# Mutating a nanobody against a DUF4440 domain-containing protein

The target was a DUF4440 domain-containing protein from Pseudomonadota, possibly a single domain of it, and the binder was a nanobody (VHH).

Target sequence: MAVGAVHLPLLDHVLEALLHPSFREFGRSGAHYTRQEIVDSVSTQDVTAVIWSQDFAVEALAENLALLTYRSARVNEQGQLERHTNRASLWQRTDGGWKMRFHQGTATSGFEKQADSLSKKKLLPHYPRPERPIWPSTPK

Starting design: EVKLVESGGGLVQPGGSLRLSCAASGSNFIFYAMGWYRQTPGKQRDLVADIINPDKIHYGDSVKGRFTISRDNTKNTVYLQMNSLKPEDTAVYYCYGLVVYTGAYWGQGTQVTVSS

Modelled complex:
């Protein structure tokens, strides 16, 4: 079983390392966010939503530029998908590795959760971990 | 979509070495933050190490200087070289991967046992 989104310790460390200095986001709500706004909101935000993502596609647009697209949704307490979102991320290769240059979420109609990729995975063993999911699409 | 498979665990004497591997499936490996956590029975999981890109590596305090994380993007694989192993390093080691905004993925774990 694949788990889409799980809270990880030091998430602000990971986000700062992966975001390009000129990163911008158009959130699912239509709001525009700068890199600093995203970094600040994650480091202080109590985030509890679990995110499921599927249908990843990567397209090389240039030697140092890639487009990642996929679909995501929030997983509610009943394990059902809600807040379905088409997502696009533009990635730019720099001397420090690939950095996310731009991200956009766009609300969309429902899609069925893909079950095939889950058959060879197991849920992680129970351990004391935060129940906070990483970066919900809103307010971002 | 994404599958992580750990290998390289086993039984080793104190002072010994092991190399863990985590092979990832999927075409977007280069965008992953990759890392390792470990857990002993009845205790909280600990961050062992993560690697976001060649220049951004973070280690847990108890393994600094002894463990080295690395990644090979051509093989979609992350490695954890564990040297100078101690009995307190005994745990199940879990590989994880994170693509920003998409969520986190975990392997099934590999047992490392350090005992004389």

Every structure here was predicted, and every outcome was inferred from those models rather than measured. Numbering runs sequentially along each chain and follows no antibody scheme.

In the starting model, CDR1 placed I30 against target W98 and F31 among target V58, L68, W91 and W98. CDR2 lay along a target helix, with I52 on target V14, A17 and L18, while binder N53 reached a nearby loop. In CDR3, V100 met target L15, L18, M100 and W135, Y101 hydrogen-bonded to target E25, and the T102 backbone bonded to target S53. Each candidate was made from the best design so far, called the parent, and compared with it.

## 1. A33T

A33T in CDR1 was expected to hurt. The alanine had only grazed target V14 and L18, and with threonine the binder could not be placed confidently. A branched, partly polar side chain may fit poorly beside this hydrophobic helix face. The starting design remained the parent.

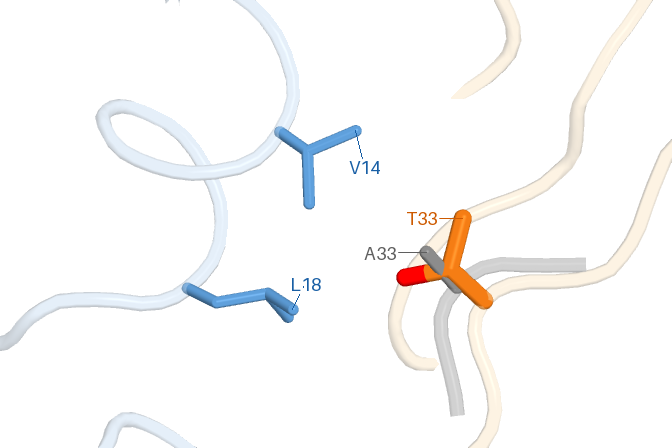
A33T beside target V14 and L18, with the old side chain in gray, the new one in orange and target residues in blue. These views use one predicted model apiece and draw its polar contacts as dashes; a bond that most other predictions lack is treated as absent in the text.

## 2. F31L

With F31L in CDR1, the modelled interface deteriorated sharply. Phenylalanine had nestled among target V58, L68, W91 and W98, whereas leucine gave no reliable pose. Leucine is also hydrophobic, so this patch probably depends on the size and flat shape of the ring.

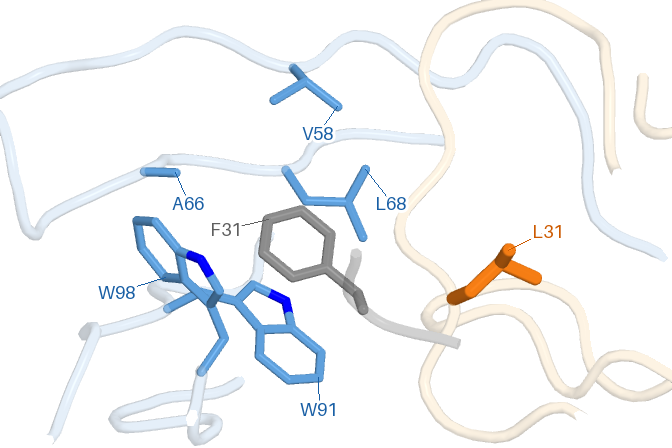
F31L laid onto the parent's pose, with target V58, A66, L68, W91 and W98.

## 3. S27T

The CDR1 mutation S27T was expected to hurt and was dropped. Serine had made marginal contact with target V58, and adding a methyl group left the binder's placement uncertain. So slight a contact does not explain the loss.

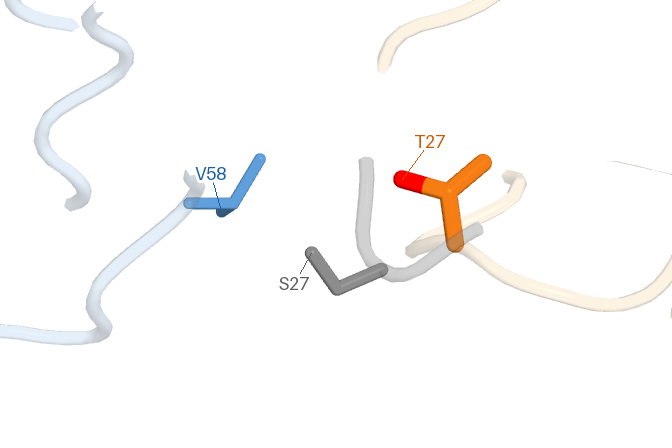
S27T near target V58.

## 4. I52V

I52V in CDR2 left the modelled interface about as good as before. The pose shifted, but valine covered target V14, A17 and L18 as isoleucine had, suggesting that a slightly smaller branched hydrophobe suffices on this helix. The parent kept I52.

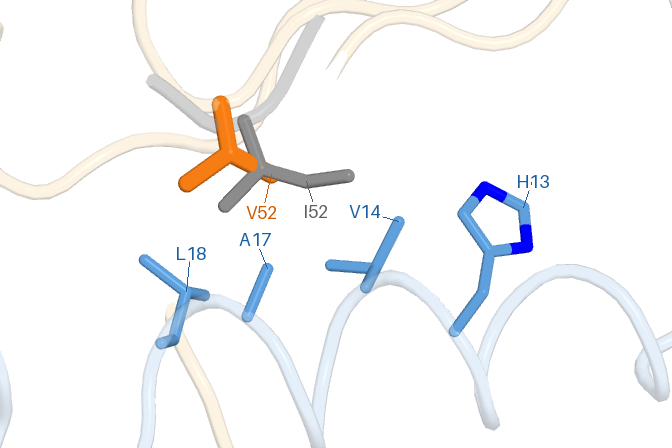
I52V with target H13, V14, A17 and L18.

## 5. K56L

After K56L in CDR2, the modelled interface deteriorated. Lysine had rested on target A17, which leucine scarcely reached. In the shifted pose, binder Y32 gained hydrogen bonds to the backbone of target A17 and L18 and packed against L18. However, binder I30 lost target W98, and binder F31 lost target V58 and W91. The new bonds apparently did not repay the lost hydrophobic packing.

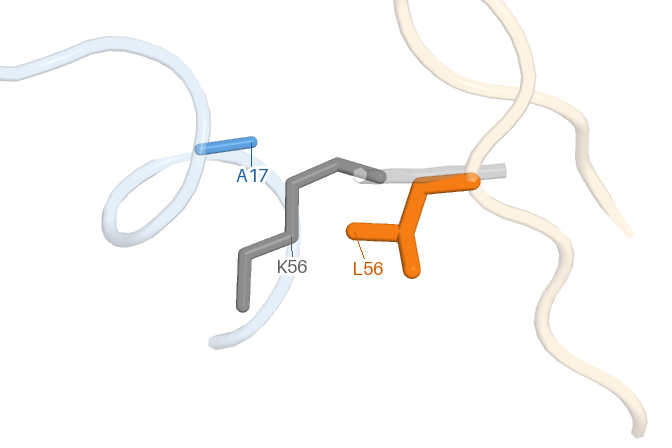
K56L beside target A17.

## 6. I52W

I52W was expected to hurt badly. Isoleucine had fitted against target V14, A17 and L18, but tryptophan produced no dependable arrangement of the complex. Since valine was tolerated, the likely problem was too much bulk between CDR2 and the helix.

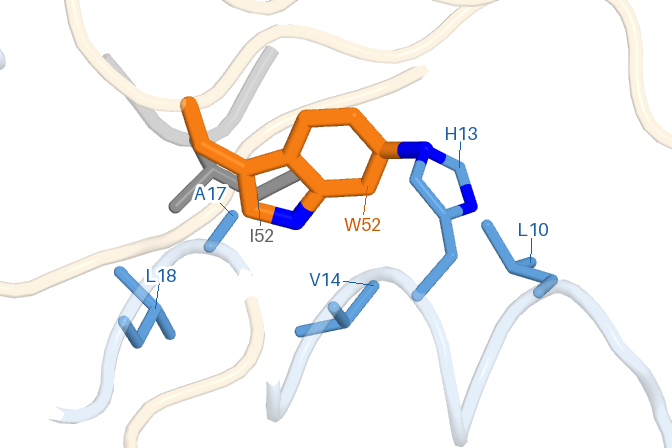
I52W with target L10, H13, V14, A17 and L18.

## 7. N53K

N53K in CDR2 made the modelled interface deteriorate severely. Asparagine had lain against target G96 and G97 and hydrogen-bonded to the G96 backbone. The lysine candidate had no convincing pose, perhaps because a long, charged side chain cannot reproduce a short amide's close approach to this loop.

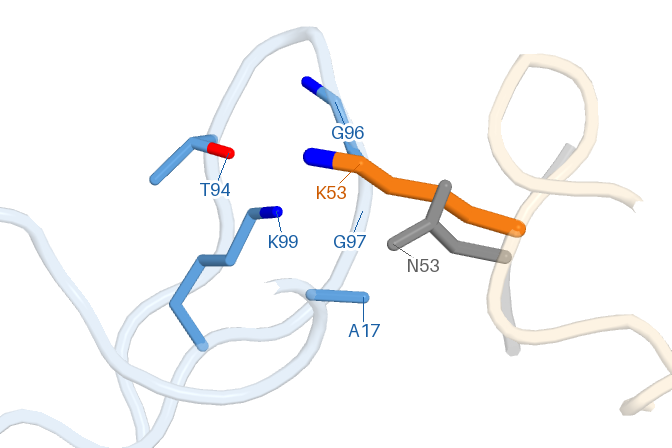
N53K laid onto the parent's pose, with target A17, T94, G96, G97 and K99.

## 8. G103D

G103D in CDR3 was expected to hurt. Glycine had no persistent target contact, yet aspartate left the pose unresolved, so lost contacts cannot account for the result. The loop may need glycine's flexibility, or may lack room for a charged group.

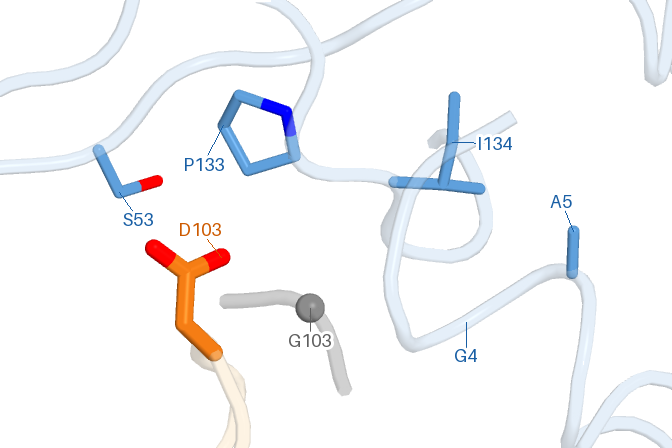
G103D with target G4, A5, S53, P133 and I134.

## 9. I30S

With I30S in CDR1, the modelled interface deteriorated greatly. Isoleucine had leaned on target W98, and no trustworthy pose emerged with serine. A small polar side chain presumably could not cover the tryptophan's broad nonpolar face.

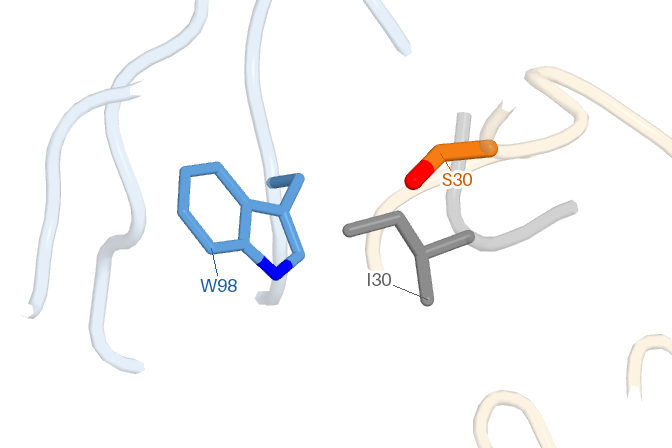
I30S laid onto the parent's pose, beside target W98.

## 10. Y105H

Y105H in CDR3 was expected neither to help nor to hurt. Tyrosine had brushed target V3, S53 and F56, and histidine touched target F56 and E131 just as lightly. The pose shifted, separating binder K56 from target A17 and binder W106 from target L8 at no evident net cost. The position seemed peripheral, and Y105 stayed.

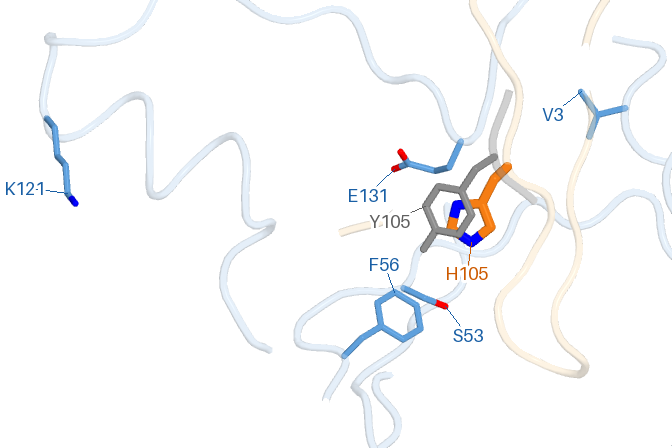
Y105H with target V3, S53, F56, K121 and E131.

## 11. F31Y

F31Y was expected to hurt severely. Tyrosine adds only a hydroxyl to the ring that had contacted target V58, L68, W91 and W98, yet the binder no longer docked with confidence. Together with F31L, this suggested a closely fitted site that favors a ring but cannot house a polar tip.

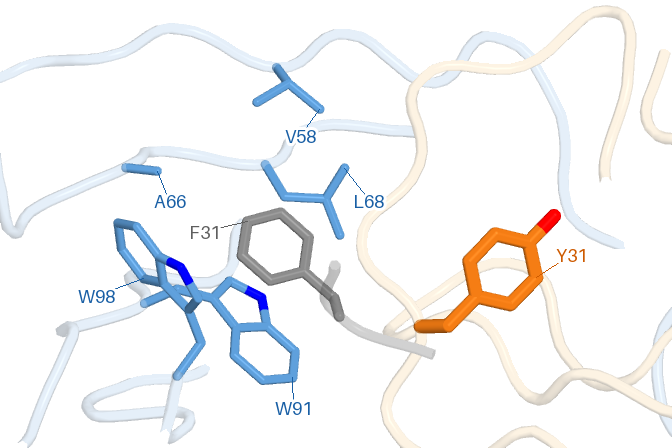
F31Y laid onto the parent's pose, with target V58, A66, L68, W91 and W98.

## 12. V99L

With V99L in CDR3, the modelled interface improved. Valine had hardly reached target L68, whereas leucine packed against target F56. As the pose shifted, binder T102 exchanged its backbone hydrogen bond to target S53 for packing, and binder W106 lost target L8. The longer side chain probably filled hydrophobic space that valine had left open. This candidate became the parent.

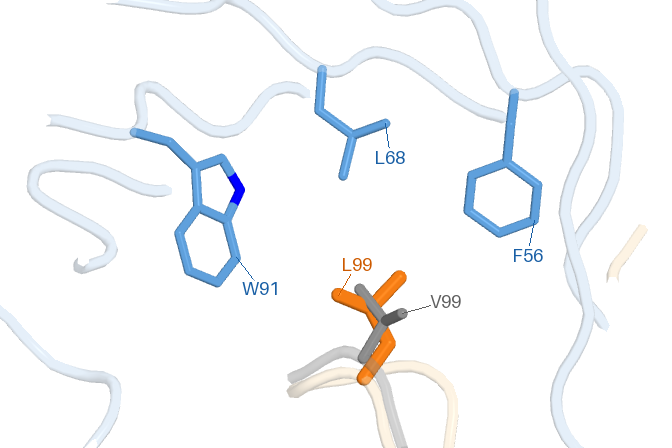
V99L with target F56, L68 and W91.

## 13. F31P

F31P, made on the V99L parent, was expected to hurt. Proline kept none of phenylalanine's packing with target V58, L68, W91 and W98, found no stable partner of its own, and left the binder in a different pose. Losing the aromatic ring was the likely cause, though proline may also have distorted CDR1.

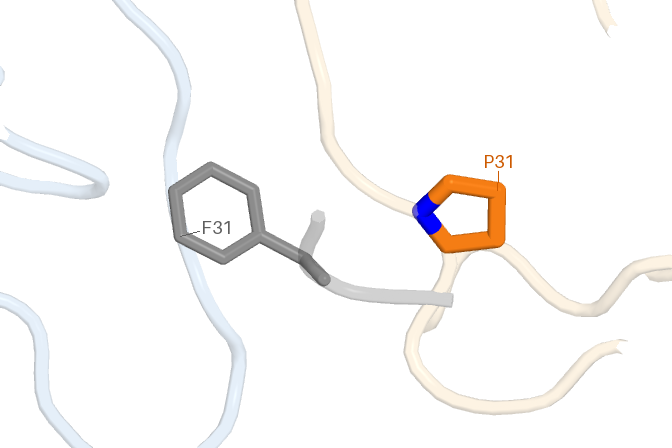
F31P with the parent laid onto the new pose, where no target residue is close enough to be drawn.

## 14. H58Y

H58Y in CDR2 made no appreciable difference to the quality of the modelled interface. In the parent, histidine both packed against target H13 and hydrogen-bonded to it, while tyrosine kept only the packing. Either the bond contributed little or the larger ring compensated. H58 was retained.

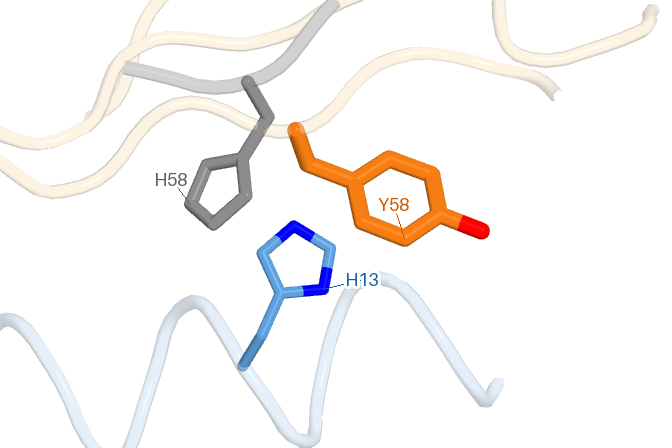
H58Y beside target H13.

## 15. L98F

L98F in CDR3 was expected to help. Leucine had contacted target L11, V14 and W135, and phenylalanine held these while also reaching target L8. The pose shifted and binder A33 lost its packing against target V14, but wider coverage of this nonpolar surface plausibly outweighed that. L98F was carried forward with V99L.

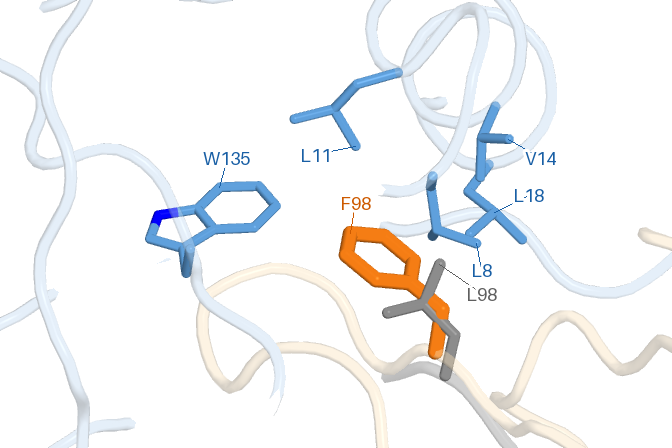
L98F with target L8, L11, V14, L18 and W135.

## 16. F31I

When F31I was added, the modelled interface deteriorated sharply. The parent's phenylalanine sat among target V58, A66, L68, W91 and W98, whereas isoleucine ended up against target W135 in a different pose. As with leucine, an aliphatic side chain seemed unable to replace the ring, and F31 stayed.

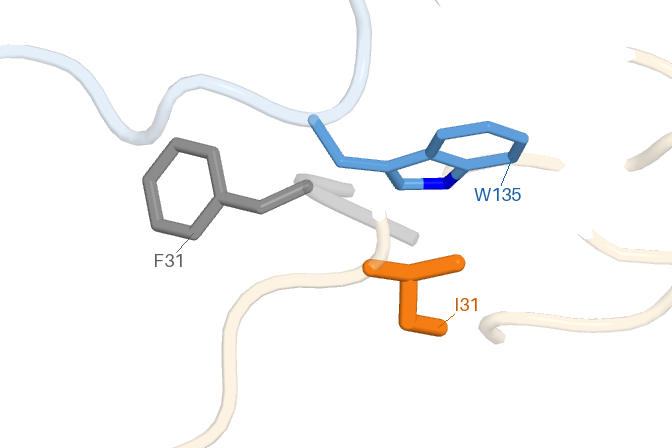
F31I with the parent laid onto the new pose, beside target W135.

## 17. T102G

T102G in CDR3 improved the modelled interface. Threonine had only skimmed target I51, S53, F56, Y70 and W135, while glycine's backbone hydrogen-bonded to target S53 and Y70. Removing the side chain probably let the main chain settle closer. In the shifted pose, binder A33 regained target V14, framework L47 met target L10, and binder P54 replaced binder D55 against target G96. The mutation was kept.

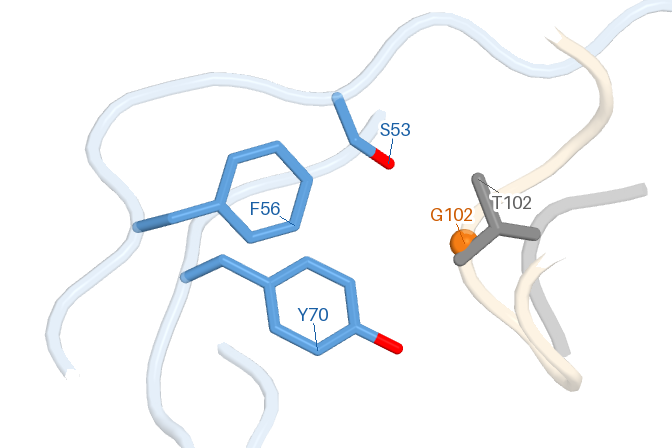
T102G with target S53, F56 and Y70.

## The final design

The best design combined V99L, L98F and T102G. Its modelled interface was greatly improved over the start and was predicted with confidence.

Final sequence: EVKLVESGGGLVQPGGSLRLSCAASGSNFIFYAMGWYRQTPGKQRDLVADIINPDKIHYGDSVKGRFTISRDNTKNTVYLQMNSLKPEDTAVYYCYGFLVYGGAYWGQGTQVTVSS

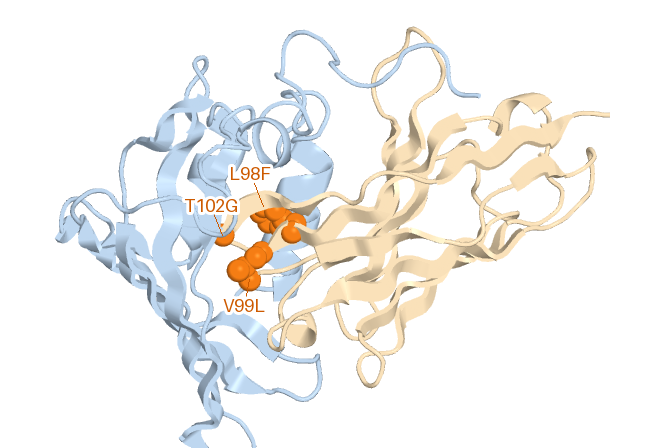
The whole final complex, with the target in pale blue, the binder in pale orange and the positions changed by L98F, V99L and T102G as orange spheres.

## What this target wants from a binder

The predictions favored a largely hydrophobic interface with a few well-placed hydrogen bonds. In CDR1, they favored a nonpolar residue at 30 against target W98, and phenylalanine at 31 against target V58, W91 and W98. In CDR2, they favored isoleucine or valine at 52 on the target helix, with asparagine at 53 and lysine at 56 preferred to the alternatives tried.

The gains came in CDR3, where the models preferred phenylalanine at 98 against target L11 and V14, leucine at 99 against target F56, L68 and Y70, and glycine at 102 for backbone bonds to target S53 and Y70. Binder V100 packed against the target and binder Y101 bonded to target E25 in both the starting and final models, although neither was varied. Binder positions 58 and 105 tolerated an exchange between histidine and tyrosine.

On the binder, the predictions disfavored replacing F31, even with tyrosine, as well as a small polar residue at 30, a bulky ring at 52, threonine at 27 or 33, lysine at 53, leucine at 56 and aspartate at 103.